Mutations in a minibinder directed at a DUF4258 domain-containing protein

The surface that the binder covered on its target, a DUF4258 domain-containing protein, consisted of strands bearing valine and aromatic side chains, bordered by acidic loops and a helical stretch rich in basic residues. The 84-residue minibinder met it mainly through its first and third helices.

Target sequence: MSDLLPFPLSKKKALEIIRELSIGSERVFYSKHARSRMIEREITMPDVMECLRRGQVTDGPYQAPGGDWRFTISWFRAGSPLQIVGAIDVDEDGKYLVIVTTMQRER

Starting binder: SDEDSYNSRYRRRGARRTLDRFDRFFDVLELLFLGDLSSADRRAALRSFDEVASEFPPTEVAFLVFFFLADNRDRLRERARARG

A model of the two together, with the target as the first chain:
Amino acid sequence: MSDLLPFPLSKKKALEIIRELSIGSERVFYSKHARSRMIEREITMPDVMECLRRGQVTDGPYQAPGGDWRFTISWFRAGSPLQIVGAIDVDEDGKYLVIVTTMQRER
Amino acid sequence: SDEDSYNSRYRRRGARRTLDRFDRFFDVLELLFLGDLSSADRRAALRSFDEVASEFPPTEVAFLVFFFLADNRDRLRERARARG
């Protein structure tokens, strides 16, 4: 019960969960695509974590057929917005975040 | 494939499954838009796209494609100019 995601997952509740899971790094998992984009754009894991801790949900959450909740969270960094596309999901060990990809446009 | 029998016992592997779904989707987009494909390879890649996209609602497919194109605008421009 306490480890399950509410249905439907509101933007406010999604943000609360994102904040909770971003206290440490052990519940945040990065896709291969996200890691490649981070290297290409010189976005560091601390930059991503700051966005999760301080950003605002600008899109979603939307539930995928697999049950995860896709969102976009944004935070202003280095002169432009950093956008993170992520997903909230749950397994037997609890809630976790998946970082799907990142984008930061040059000014 | 060979991991399917092990994965049936590791339901807590949800993060891996979710990551793989997105990675396969973006791998196919990168191949289609940024790869140097023969006509046969392009047709195979389009079939692969239909398969990976089926795991997403159509509106999510559109979002992810637009996001990919916007995020890769400079690479796509560079390819178009290099073509001559």

All structures and binding outcomes described here were computed, and none was measured. Each step was compared with the template, the best design up to that point. Mutated residues belong to the binder, and their contact partners to the target.

1. Phe26Gln replaced a ring in the first helix that lay against target His33 and Val100. In silico, the mutation lowered affinity. The variant could not be placed reliably on the target, but a polar amide was probably a poor substitute for a ring covering a valine.

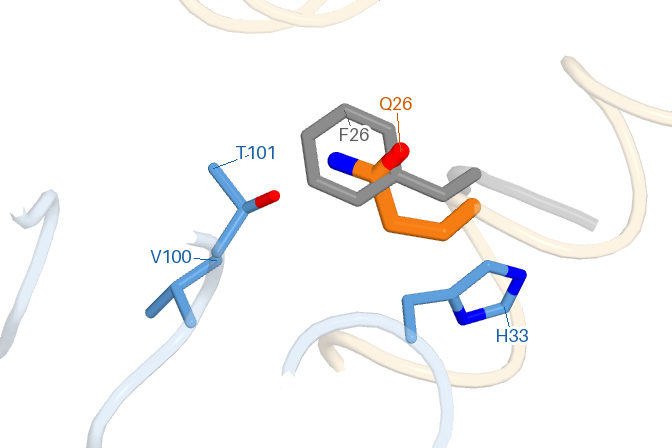
Phe26Gln beside target His33, Val100 and Thr101, with the old side chain in gray, the new one in orange and target residues in blue. Only one of the repeated predictions is pictured each time, with dashes for its possible hydrogen bonds; a bond that most other predictions lack is treated as absent in the text.

2. Asp23Asn/Phe26Met changed the same ring together with an aspartate that touched target Ser31 and Lys32 and hydrogen-bonded to the backbone of Lys32 and His33. The pair was expected to reduce affinity. No dependable complex emerged. Asparagine may have accepted backbone hydrogen bonds less well, or flexible methionine may have packed less snugly.

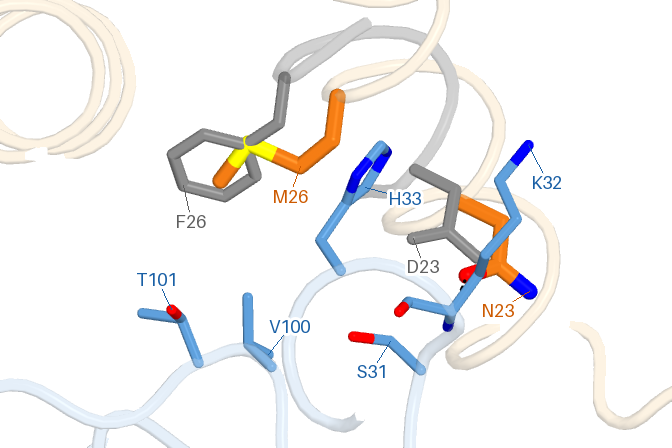
Asp23Asn/Phe26Met with target Ser31, Lys32, His33, Val100 and Thr101.

3. Phe67Met/Asp71Trp altered the third helix, where Phe67 rested on target Val85, Thr101 and Met103, while Asp71 touched Met103 and formed salt bridges and hydrogen bonds with Arg37 and Arg41. Predicted binding weakened. Met67 kept only Met103, and Trp71 lay against Arg37, Thr102 and Met103. The added bulk may not have compensated for the lost charge pairing, although neither mutation was isolated.

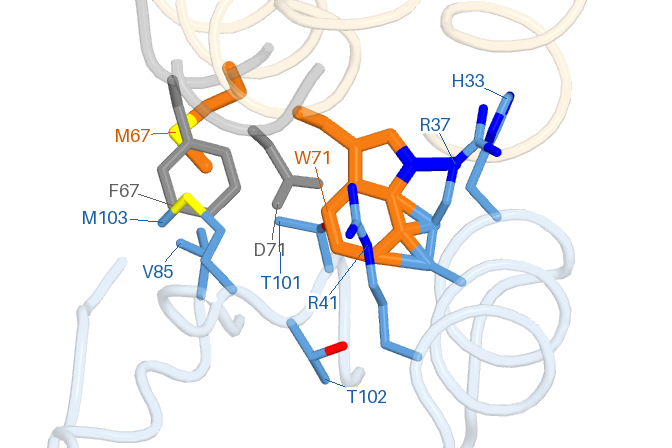
Phe67Met/Asp71Trp with target Arg37, Arg41, Val85 and Met103.

4. Phe22Arg/Asp71Glu exchanged a first-helix ring that contacted target Val100 and lengthened the acid paired with Arg37 and Arg41. There was reason to expect much weaker binding. The arrangement of the complex was uncertain. Placing a charge against a valine seemed the harsher change, but glutamate's extra length could also have spoiled the salt bridges.

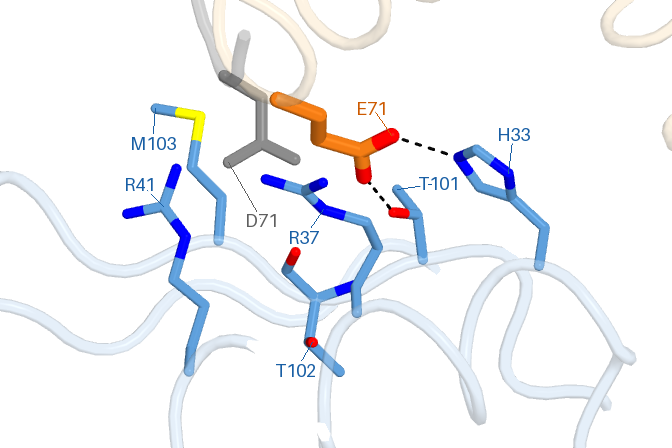
Asp71Glu with target Arg37, Arg41 and neighboring residues.

5. Arg21His/Arg73Val replaced a first-helix arginine paired with target Asp68 and a third-helix arginine that had no regular partner. In silico, affinity fell. With no trustworthy model of the complex, the contacts offered no explanation, and the loss could not be assigned to either position.

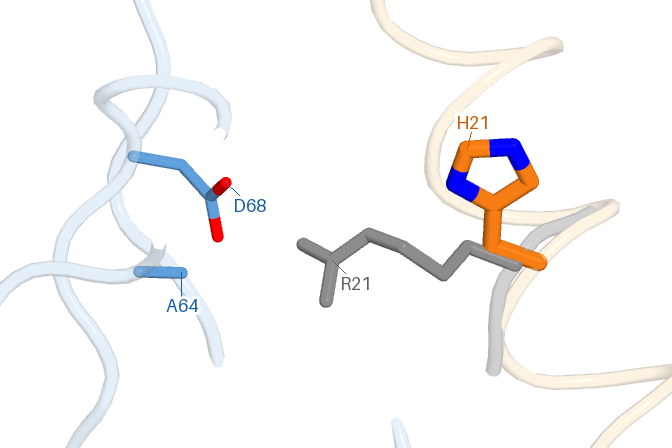
Arg21His with target Ala64 and Asp68.

6. Arg73Gln changed only the second of those arginines, which made no lasting contact with the target. It was expected to leave affinity essentially intact, and the template was kept. Gln73 also stayed unengaged, although elsewhere binder Arg17 paired with target Asp89 and binder Arg12 touched Asp93. The charge at position 73 appeared dispensable.

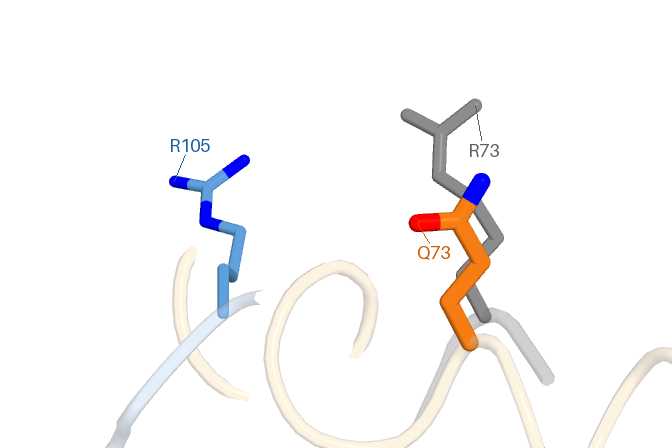
Arg73Gln with target Arg105.

7. Glu60Val/Asp71Phe removed acids from the third helix, Glu60 having paired with target Arg70, and Asp71 with Arg37 and Arg41. Modelled binding weakened sharply. No convincing bound position was found. Hydrophobic replacements would have left these arginines without their counter-charges, a plausible cost at either site.

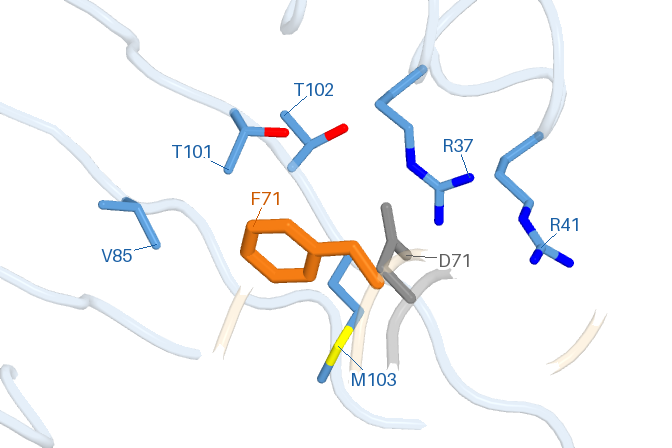
Asp71Phe with target Arg37, Arg41 and nearby strand residues.

8. Arg21Ile returned to the arginine that formed a salt bridge with target Asp68. There was reason to expect binding neither stronger nor weaker, and the template stood. Ile21 found no stable partner and the binder shifted: its Ala15 and Leu19 left target Phe29, while its Arg16 reached Phe29 and Asp91. The Asp68 bridge thus seemed replaceable, and its loss alone was unlikely to explain step 5.

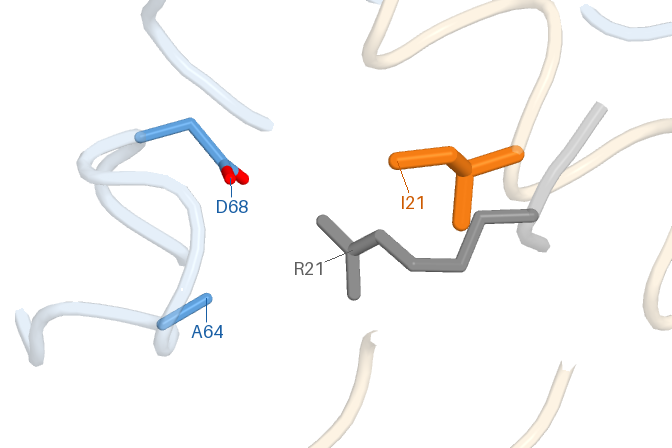
Arg21Ile with target Ala64 and Asp68.

9. Phe67Ala removed the ring that lay on target Val85, Thr101 and Met103. In silico, affinity hardly changed, and the mutation was not retained. Ala67 only grazed Met103, while binder Asp2 and Glu3 reached target Arg35 and binder Tyr6 reached Tyr30. Either the ring had contributed little or these distant contacts offset its loss, which made Asp71Trp the likelier liability in step 3.

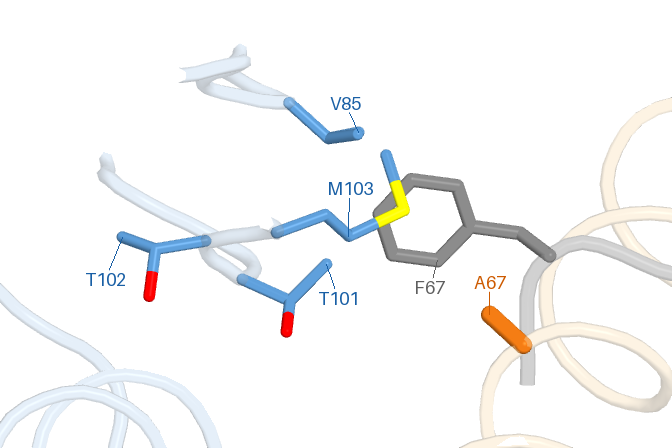
Phe67Ala with target Val85, Thr101, Thr102 and Met103.

10. Phe26Tyr/Ala62Arg added a hydroxyl to the ring on target His33 and Val100 and enlarged a third-helix alanine with no persistent contact. The combination was expected to lower affinity. Its placement on the target was unresolved. The site may have had no room for a hydroxyl, or Arg62 may have been unfavorable near a basic surface.

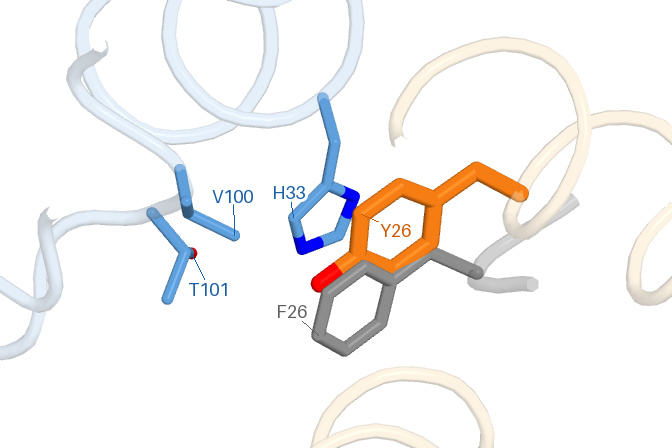
Phe26Tyr with target His33, Val100 and Thr101.

11. Arg12His/Leu19His changed a loop arginine that brushed target Asp91 and Asp93, and a first-helix leucine seated among Phe29, Tyr30, Ser31 and Val98. The mutations were predicted to weaken binding. No reliable complex was obtained. A polar imidazole in the leucine's largely hydrophobic seat was the more probable cause, though Arg12His may have contributed.

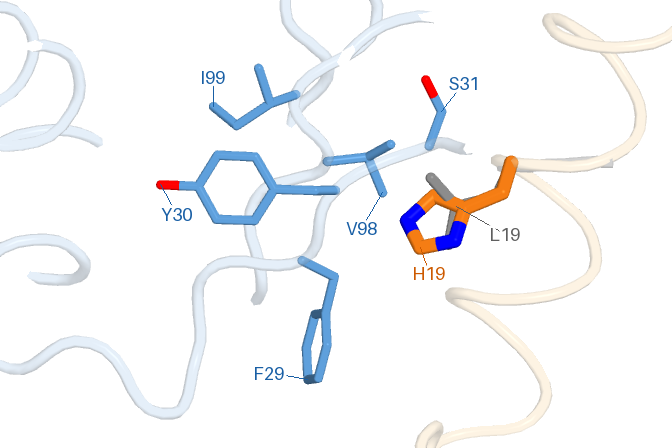
Leu19His with target Phe29, Tyr30, Ser31, Val98 and Ile99.

12. Tyr10Phe/Ala15Val combined a loop position without regular contacts and a first-helix alanine that touched target Phe29 and Tyr96 and hydrogen-bonded through its backbone to Tyr96. There was reason to expect stronger binding, and the variant became the template. Val15 kept those contacts, Phe10 remained unengaged, and binder Phe22 gained target Ala87. Valine may have filled the space beside the aromatic rings better, but it was not tested alone.

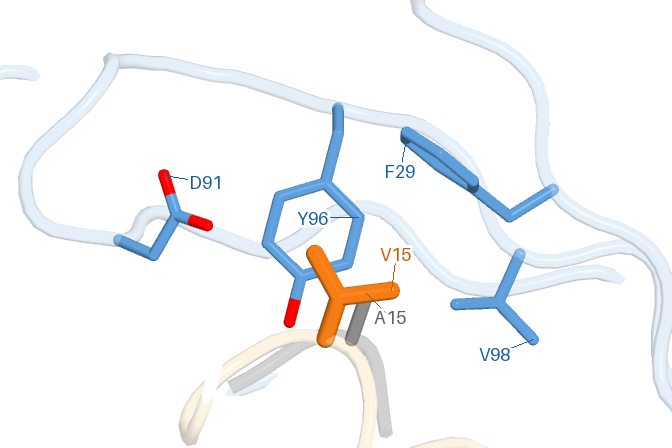
Ala15Val with target Phe29, Asp91, Tyr96 and Val98.

13. Arg11Met/Ala82Arg replaced a loop arginine that only skimmed target Glu92 and a third-helix alanine with no consistent partner. In silico, affinity rose, and both mutations were carried forward. Met11 settled on target Phe29, while Arg82 found no lasting contact. Binder Glu3, Tyr6 and Asn7 gained target Arg35, Met38 and Phe29, respectively, although the backbone hydrogen bonds to Tyr96 were lost. Methionine suits an aromatic face and may have anchored the amino-terminal loop, but an indirect effect of Arg82 remained possible.

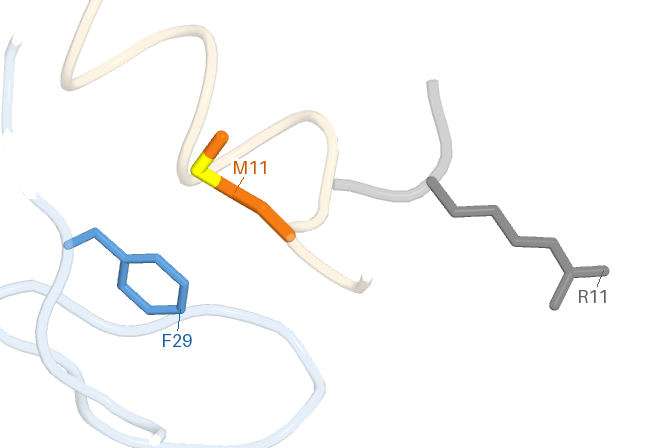
Arg11Met with target Phe29, the old binder laid onto the new pose.

14. Phe26Thr/Asp71Ile altered the ring on target His33 and Val100 along with the acid that bridged to Arg37 and Arg41. The pair was expected to lower affinity greatly. The variant had no well-defined position on the target. As in earlier steps at these sites, poorer packing and lost charge pairing were both plausible causes.

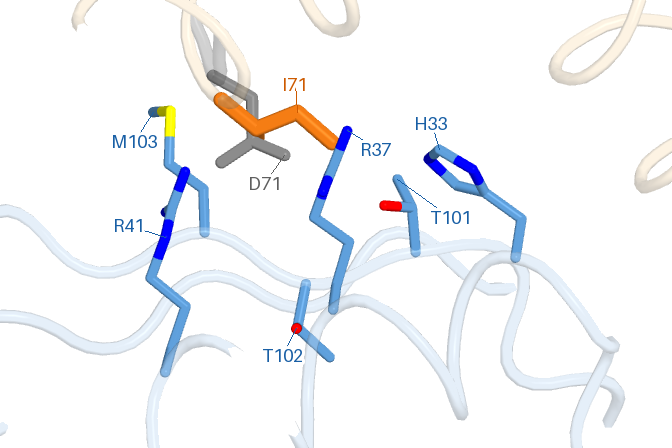
Asp71Ile with target Arg37, Arg41 and their neighbors, the variant laid onto the earlier design's pose.

15. Asp2Tyr/Glu55Tyr replaced a loop aspartate now paired with target Arg35 and a second-helix glutamate in marginal contact with Pro65. Computed binding became far weaker. Tyr2 had no regular partner, Tyr55 still only brushed Pro65, and binder Glu3 also left Arg35. Release of the amino terminus may have been responsible, together with the loss of negative charge at position 55.

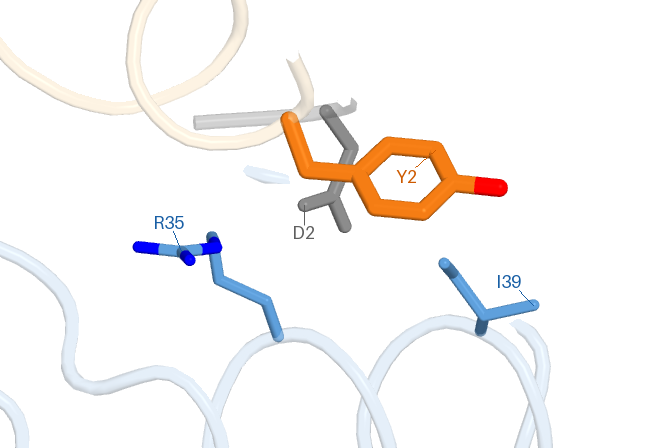
Asp2Tyr with target Arg35 and Ile39.

16. Phe67Gln revisited the ring that, in this template, covered target Val85, Thr101, Thr102 and Met103. There was reason to expect stronger binding, and the variant became the template. Of those partners, Gln67 kept only Met103. Elsewhere, binder Glu3 formed a salt bridge with target Arg35, and binder Phe22 reached Val98. The local contacts did not explain the gain; as with alanine in step 9, removing the ring may have let other regions settle differently.

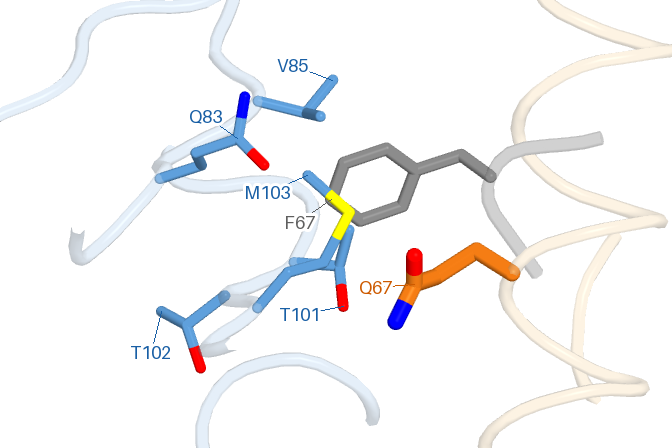
Phe67Gln with target Gln83, Val85, Thr101, Thr102 and Met103.

17. Glu3Asp/Glu55Asp shortened two acids: Glu3, which lay against target Arg35 and paired with it, and Glu55, whose backbone now hydrogen-bonded to Arg70. In silico, affinity decreased. Asp55 preserved its hydrogen bond, whereas Asp3 lost hold of Arg35. Insufficient reach at position 3 was the simplest inference, although the two changes were not separated.

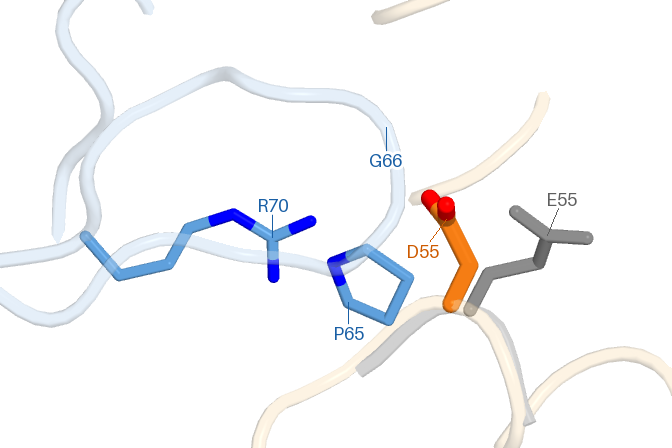
Glu55Asp with target Pro65, Gly66 and Arg70.

The best design was that of step 16, carrying Tyr10Phe/Arg11Met/Ala15Val/Phe67Gln/Ala82Arg. It was predicted to bind far better than the starting design, and its interface was modelled with confidence.

Final binder: SDEDSYNSRFMRRGVRRTLDRFDRFFDVLELLFLGDLSSADRRAALRSFDEVASEFPPTEVAFLVFQFLADNRDRLRERARRRG

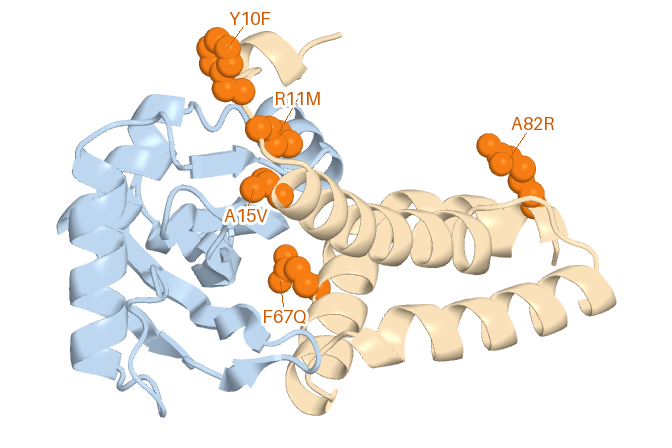
The whole final complex, with the target in pale blue, the binder in pale orange and side chains that differ from the start as orange spheres.

The predictions favored a hydrophobic center: binder Met11, Val15 and Leu19 around target Phe29, Phe22 over Ala87, Val98 and Val100, and Phe26 against His33 and Val100. They also favored acids facing the target's basic residues, with binder Asp2 and the longer Glu3 at Arg35, Glu60 at Arg70, and Asp71 at Arg37 and Arg41. Binder Asp23 hydrogen-bonded to the target backbone at Lys32 and His33. Position 67 needed no aromatic ring and did best as glutamine, while positions 21 and 73 each tolerated a neutral replacement.

The changes to avoid, on these predictions, were polar or charged residues in the hydrophobic center and removal or resizing of the acids facing the target's arginines. Every variant that altered binder Phe26 or Asp71 fared worse, although among these unfavorable mutations only Phe26Gln was examined alone.